Interviewer: The target is the C-terminal part of a transcriptional regulatory protein from Streptosporangiaceae: MSVQESVTLDPDSLGQGESAFPVVARCLSQFRLEVDGQPVSHWRAGKARALFQYLLVNRGRLVHKDRLHEVLWPERDDHGSSSLKVAVHAVRRVLTEVQDGDGFTLLHQNRGYLLRTDGAWVDIEEFERAFEQGRAAWVAKDHDRAIMWFQRTADLYTGDFLAGETGDWITEQRQWMRGTALRALSALRTETLESEDWPAAMHWCRRTLDLDPCHEGTYQTLMMMHGELGELGRVLSWYEVCRHRLRTDLGIEPSERTERLLAALMQGRSRMPLTSSRPR

The starting design is a 64-residue minibinder: MRYELRMRYKKENKEFFKRIKKKIKKLLKDGSPENIEIVEEILETLEDVFGDDGDFESLLKFVL

Backbone model:
């Protein structure tokens, strides 16, 4: 309800964050659930936390109990449904003890479970909404609004989805969210380069490399920007970092394009005496 | 598994810093003001990229 009534929000509403909500869930990086600023750590049953996380990703949609059993106990042959009922009870107990009905509602319907998030702030919900709003603004050619939404998307992405947790469904979701963040960062790099905002462009390049340390095009962009500024030590350094990460993670050398770029940029070394009068 | 991954990154970072040390040494052999500025830029970038690494201070001393 509350999310859908704000379709025409101006950019200032982008700043309303978790502090406006007594119940906050974060899945981008390590999982955290907080109520009135107090962390919830009492996930007593072995799969209760994972159940909550899975329902949170599927928020607003009914998840059949057979699917929950398959996802949470993939190695079991006995088809024991009592484990799911124990996990559900543990989740309900946690939610009852910490939120008194204002944040999350866990419903049992038609042989399944549905989690509603109407009273809570959930980072993955905001992340998905921010990206979709940015994409919609981009299609409408409102690039200023698109960049604001994409910056919101990037700012929400504080780490991999459910960092430290394991599961095939987690891996799939993690890959999707990382790809979404990289698409937002690509738009941010493009726009800040076109506006010649070098500090912002370098920031978005570094954020891109945090998510994809082997993104060779981004190293090339950093090299070109530092070359434009006459900072040849930084050109060489970014090249060496690129070479290091490609060799370490992928077992490959930099592309011929990267090598030619380095050669071209270093060629001006002697004609760019390093002056202290560079603009600030 | 996490230990083995961490040890591999430490070894490869040490080899990376050995390579950087050779480049810095070559630049400083000339000693020109231009080369000194290039070395300073190299060190600034390494701090940007690796400055939060627990080993960085030791590795930096190794380079210098």
């Amino acid at each position: 309800m509350s999310v859908q009534e704000s379709v025409t929000l101006d950019p200032d509403s982008l700043g309303q964050g978790e502090s406006a909500f007594p119940v906050v869930a974060r899945c981008l990086s390590q999982f955290r659930l907080e109520v009135d600023g107090q962390p919830v750590s009492h996930w007593r049953a072995g799969k209760a936390r994972a159940l909550f996380q899975y329902l949170l990703v599927n928020r607003g949609r009914l998840v059949h109990k057979d699917r929950l059993h398959e996802v949470l106990w993939p190695e079991r042959d006995d088809h024991g449904s009592s484990s799911l009922k124990v996990a559900v009870h543990a989740v309900r107990r946690v939610l009852t003890e910490v939120q008194d009905g204002d944040g999350f509602t866990l419903l049992h319907q038609n042989r399944g479970y549905l989690l509603r998030t109407d009273g809570a702030w959930v980072d993955i919900e905001e992340f998905e909404r921010a990206f979709e709003q940015g994409r919609a603004a981009w299609v409408a050619k409102d690039h200023d609004r698109a960049i604001m939404w994409f910056q919101r998307t990037a700012d929400l992405y504080t780490g991999d989805f459910l960092a430290g947790e394991t599961g095939d469904w987690i891996t799939e979701q993690r890959q999707w969210m990382r790809g979404t963040a990289l698409r937002a960062l690509s738009a941010l790099r493009t726009e800040t380069l076109e506006s010649e905002d070098w500090p912002a462009a370098m920031h978005w390049c570094r954020r891109t490399l945090d998510l994809d340390p082997c993104h060779e095009g981004t190293y090339q962009t950093l090299m070109m920007m530092h070359g434009e500024l006459g900072e040849l030590g930084r050109v060489l350094s970014w090249y060496e970092v690129c070479r290091h990460r490609l060799r370490t993670d992928l077992g490959i050398e930099p592309s011929e394009r990267t090598e030619r770029l380095l050669a071209a940029l270093m060629q001006g070394r002697s004609r760019m005496p390093l002056t202290s009068s560079r603009p600030r | 598994m996490r230990y083995e991954l961490r040890m591999r990154y430490k070894k490869e970072n040490k080899e990376f810093f050995k390579r950087i040390k050779k480049k810095i040494k070559k630049l400083l052999k000339d000693g020109s003001p231009e080369n000194i500025e290039i070395v300073e830029e190299i060190l600034e970038t390494l701090e940007d990229v690796f400055g939060d690494d627990g080993d960085f201070e030791s590795l930096l001393k190794f380079v210098l």

Where do they meet?

Designer: On a mostly helical patch of the target. The binder's first helix lies along target residues Glu240 to Asp249, and its second covers Arg206 and Glu231 to Val241. Any residue numbered above 64 is the target's. All structures and binding effects are computed, so they may be mistaken.

Interviewer: Take the start as our reference. Does L46Y with D48E improve binding, or is it a liability?

Designer: It's predicted to improve binding greatly, and becomes the reference. Leu46 has no steady target contact, whereas tyrosine reaches Ser237 and Val241. Glu48 keeps the aspartate's salt bridges to Arg206 and Arg234. The added ring packing plausibly helps, though the changes aren't tested separately.

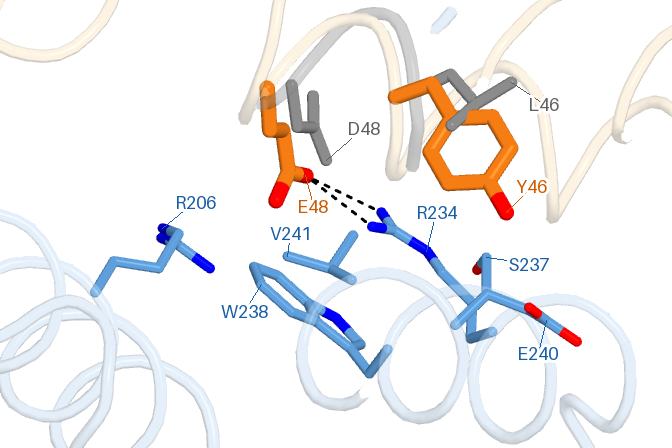
D48E and L46Y near Arg206, Arg234, Ser237 and Val241, with old side chains gray, new ones orange and target residues blue. Dashes in these pictures mark polar contacts in a single prediction; a bond that most other predictions lack is treated as absent in the text.

Interviewer: Is a mutant with L27F, E41Q and E48Y worth synthesizing for tighter binding?

Designer: Likely so. It's predicted to bind better, and all three changes carry forward. Phe27 reaches Leu236, which leucine doesn't. Gln41 adds a backbone hydrogen bond with Arg234 to those with Leu232 and Gly233. Tyr48 trades two salt bridges for packing against Arg206 and Trp238 and a hydrogen bond to Asp210.

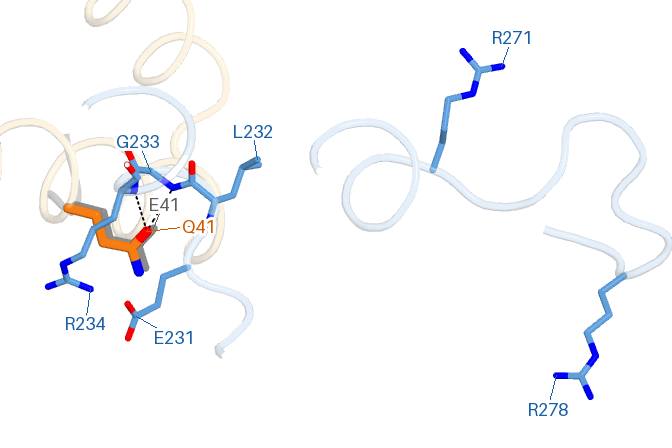
E41Q beside target residues Glu231 to Arg234.

Interviewer: Is binding worse or better with E12Y, Y48D and F50Y?

Designer: Much worse, by prediction. Tyr12 adds Arg247 to its Thr248 contact, but Asp48 gives up the ring's contacts and only grazes Arg234. Tyr50 merely brushes His244, where phenylalanine packs.

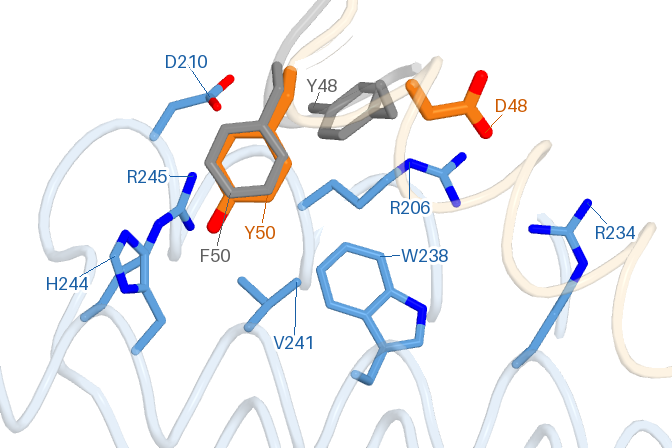
Y48D and F50Y with Arg206, Asp210, Trp238 and His244.

Interviewer: What are E12L, F16H and T45V likely to do?

Designer: They're expected to diminish binding sharply. The mutant has no reliable placement, so its contacts are unknown. In the reference, Glu12 touches Thr248, Phe16 rests on Glu240 and His244, and Thr45 hydrogen-bonds to Ser237, which valine's side chain cannot do.

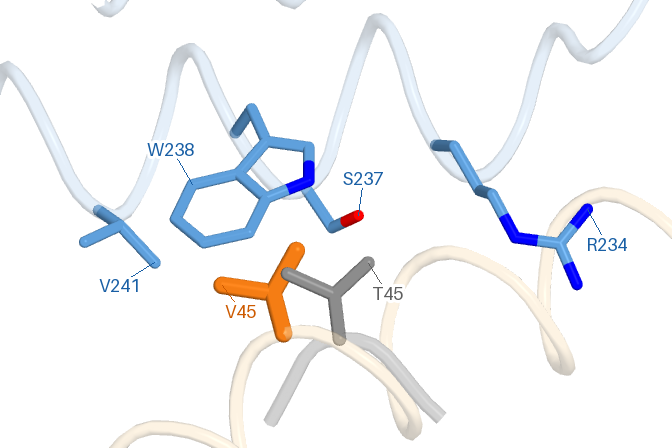
T45V overlaid on the reference pose near Ser237 and Trp238.

Interviewer: What verdict would you give N13P, F16A and K23R?

Designer: Strongly unfavourable in the prediction, again without a trustworthy pose. Proline can disrupt a helix and can't supply Asn13's hydrogen bond to His244, while alanine removes Phe16's ring. Arginine could in principle keep Lys23's salt bridge to Glu240.

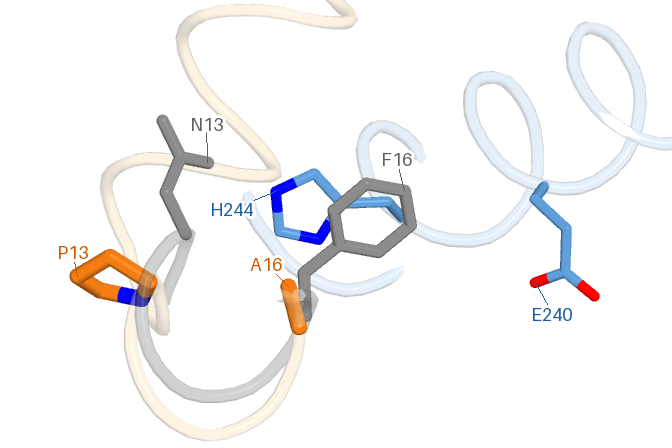
F16A and N13P overlaid on the reference pose by Glu240 and His244.

Interviewer: Do N13K, F16W and I38V help or hurt?

Designer: They're predicted to hurt badly. Lys13 loses the His244 hydrogen bond, Trp16 keeps His244 but leaves Glu240, and the shorter Val38 keeps Gly233 but leaves Leu232. Elsewhere, bonds to Asp249 and Asp210 disappear.

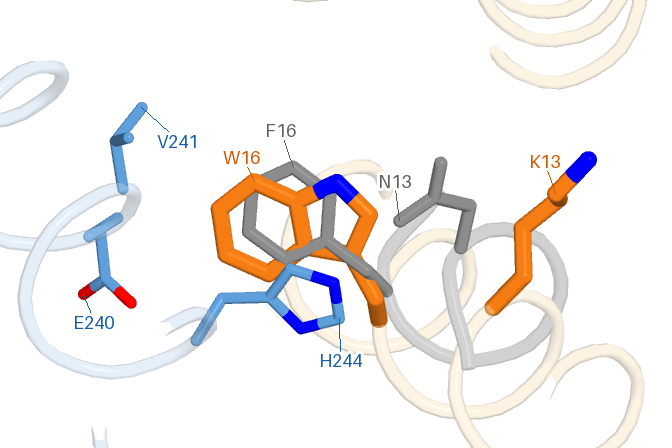
F16W and N13K near Glu240, Val241 and His244.

Interviewer: Would you synthesize F16Y with E44K and V49I?

Designer: No, it's predicted to bind far worse, and no dependable pose emerges. Lysine puts a positive charge where Glu44 pairs with Arg234. The other changes enlarge side chains that already fit, Phe16 against Glu240 and His244, and Val49 against Trp238 and Val241. Any could contribute.

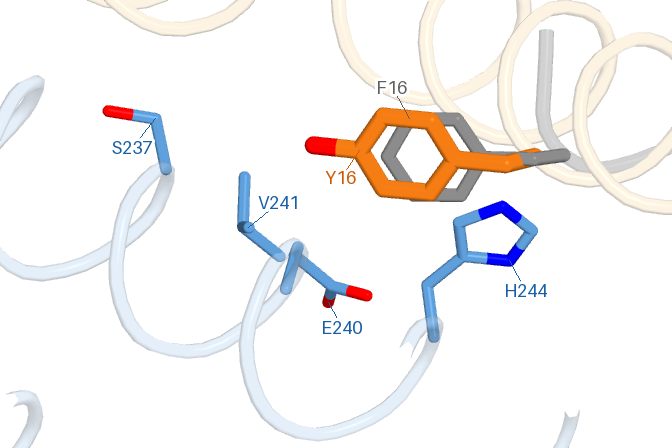
F16Y overlaid on the reference pose near Glu240 and His244.

Interviewer: Worse or better with K11A and E44D?

Designer: Neither; predicted binding is about unchanged, so the reference stays. Position 11 has no lasting target contact either way, and the shorter Asp44 still forms the salt bridge to Arg234.

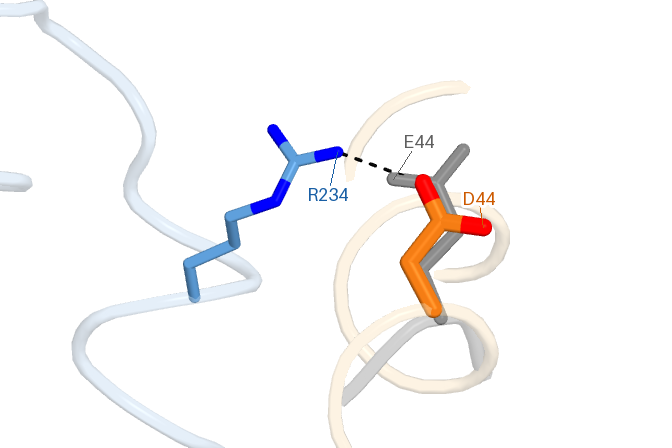
E44D beside the target's Arg234.

Interviewer: What should I expect from Y9R, F16R and Y48N?

Designer: Much weaker predicted binding. Arg9 replaces tyrosine's hydrogen bond to Asp249 with a salt bridge, and Arg16 hydrogen-bonds to His244 but leaves Glu240. Asn48 holds none of Tyr48's contacts, and the binder shifts. The new polar pairings apparently can't make up for the lost rings.

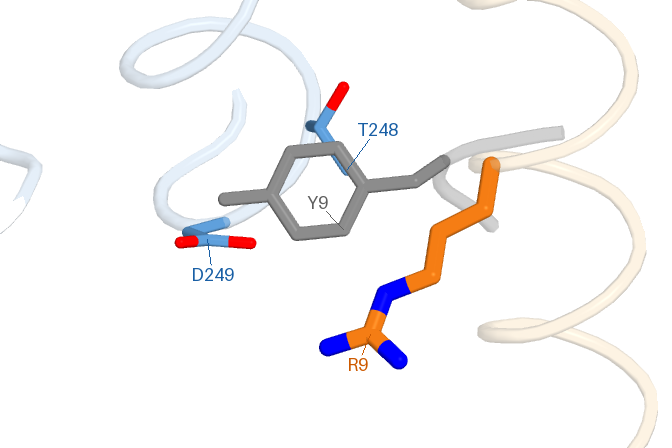
Y9R by Thr248 and Asp249, with the old binder overlaid on the new pose.

Interviewer: Your verdict on E44K with Y48F?

Designer: Unfavourable; computed binding falls steeply. Lys44 touches Arg234, but like charges can't form a salt bridge. Phe48 still packs against Arg206 and Trp238, yet lacks the hydroxyl for Asp210. Two polar links go together, so I can't apportion the loss.

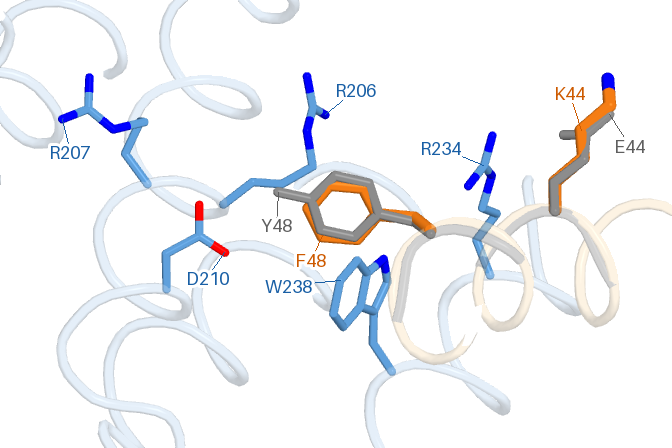
Y48F and E44K with Arg206, Asp210, Arg234 and Trp238.

Interviewer: Are I38Q and E44Q an improvement or a liability?

Designer: A predicted liability. Gln38 retains Gly233 but loses isoleucine's contact with Leu232. Gln44 hydrogen-bonds to Arg234, which is probably a weaker substitute for the salt bridge.

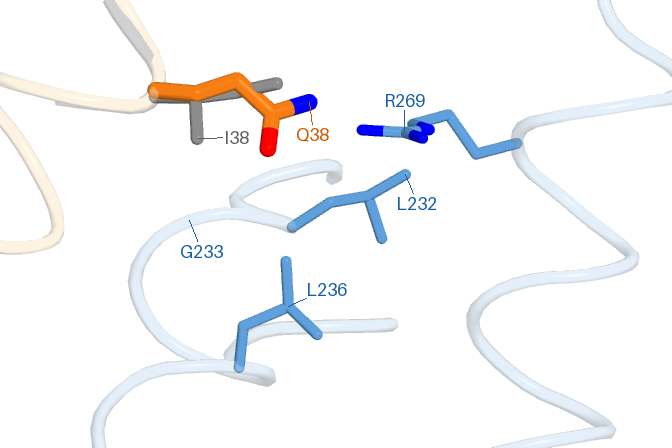
I38Q near Leu232, Gly233 and Leu236.

Interviewer: Is R8I with Y9D and I38S worth making?

Designer: No, it's predicted to bind worse. Ile8 loses arginine's salt bridge to Asp249. Asp9 keeps Thr248 but loses Asp249, whose charge it now shares. Little Ser38 leaves Leu232 and hardly reaches Gly233.

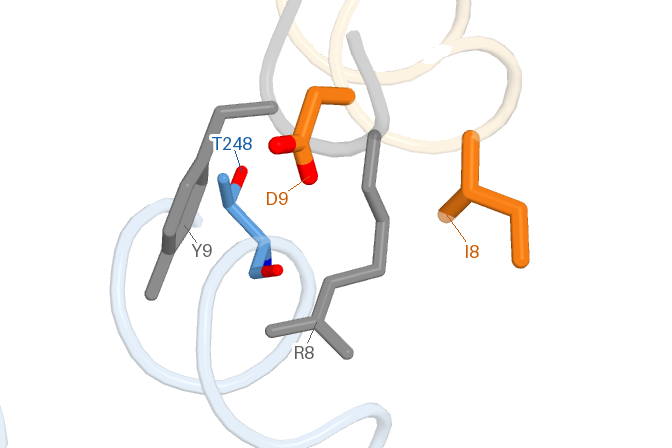
Y9D and R8I near Thr248, with the old binder overlaid on the new pose.

Interviewer: Is binding worse or better with F16Y, Y48R and F50Y?

Designer: Far worse, as modelled. Tyr16 keeps phenylalanine's contacts, and Tyr50 gains Val241 and a hydrogen bond to His244. But Arg48 abandons Trp238 and Asp210 and sets a positive charge beside Arg206. That repulsion is a plausible cause, although the binder's bonds to Asp249 also vanish.

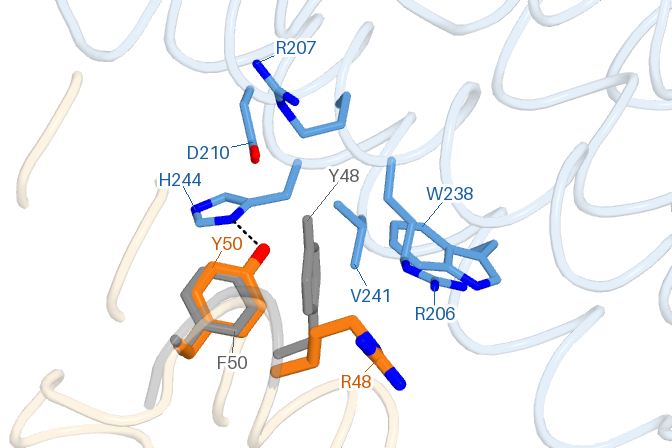
Y48R and F50Y with Arg206, Asp210, Trp238 and His244.

Interviewer: What are Q41E and Y48D likely to do?

Designer: They're expected to reduce binding a great deal. Both restore starting residues. Glu41 keeps only the Gly233 backbone hydrogen bond, and Asp48 regains salt bridges to Arg206 and Arg234 while losing Trp238 and Asp210. This suggests that matching the arginines' charge isn't enough here.

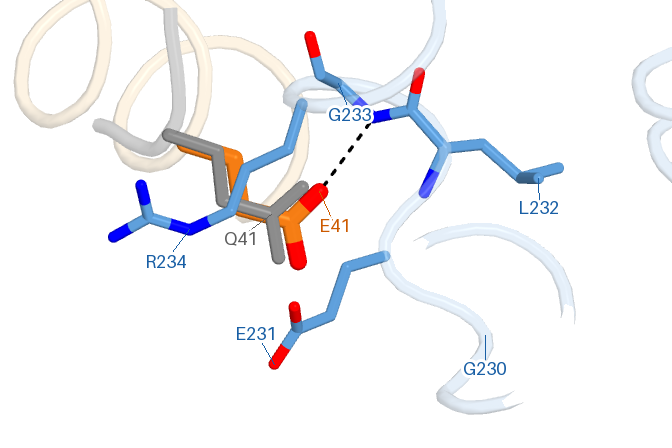
Q41E beside target residues Gly230 to Arg234.

Interviewer: How do you judge I20S, E44D and L64R?

Designer: Favourably; predicted binding rises, and this becomes the reference. Ser20 gives up isoleucine's contact with Glu240, Asp44 keeps the Arg234 salt bridge, and position 64, in a loop, has no steady contact before or after. The contacts don't explain the gain, and E44D looks neutral alongside K11A.

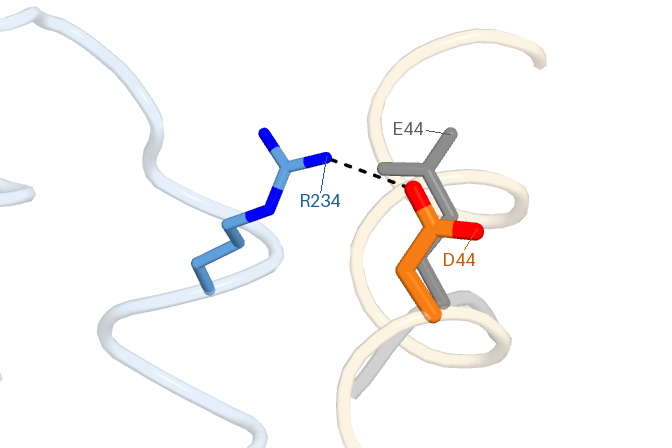
E44D next to the target's Arg234.

Interviewer: Do F27I and Y48K improve binding, or are they a liability?

Designer: A large predicted liability. Ile27 loses Leu236, Lys48 loses all of tyrosine's contacts, and the pose moves. Lysine's charge may also sit poorly near Arg206.

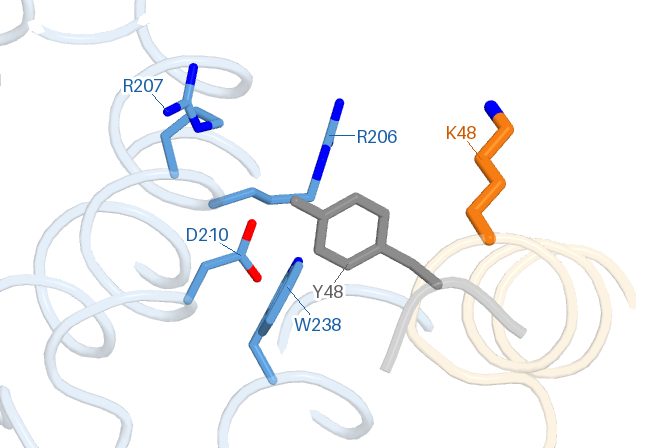
Y48K with Arg206, Arg207, Asp210 and Trp238.

Interviewer: Which design comes out best overall?

Designer: The one carrying I20S, L27F, E41Q, E44D, L46Y, D48Y and L64R relative to the start. It has a confidently modelled interface and far better predicted binding. Its sequence is: MRYELRMRYKKENKEFFKRSKKKIKKFLKDGSPENIEIVEQILDTYEYVFGDDGDFESLLKFVR

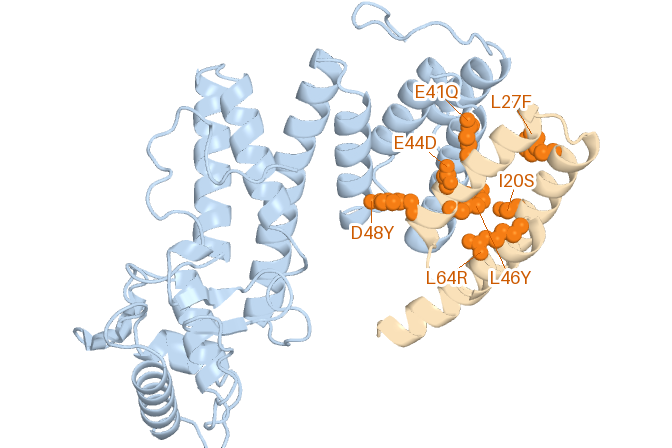
The final complex, with the target pale blue, the binder pale orange and side chains differing from the start as orange spheres.

Interviewer: So what does this target want from a binder?

Designer: The predictions favor aromatic packing with well-placed polar partners. On the binder's second helix, that means Tyr48 against Arg206 and Trp238 with its hydroxyl on Asp210, Tyr46 over Ser237 and Val241, and either acid at 44 for Arg234. Gln41 bonds to the target's backbone and Thr45 to Ser237, while Ile38, Val49 and Phe50 add nonpolar packing. On the first helix, they favor Tyr9 at Asp249, Asn13 and Phe16 at His244, Lys23 at Glu240, and Phe27 on Leu236.

They argue against positive charge at 44 or 48, smaller or polar residues at 38, and replacing Phe16 or Tyr48. Every mutant changes several residues at once, so each single-position preference remains an inference.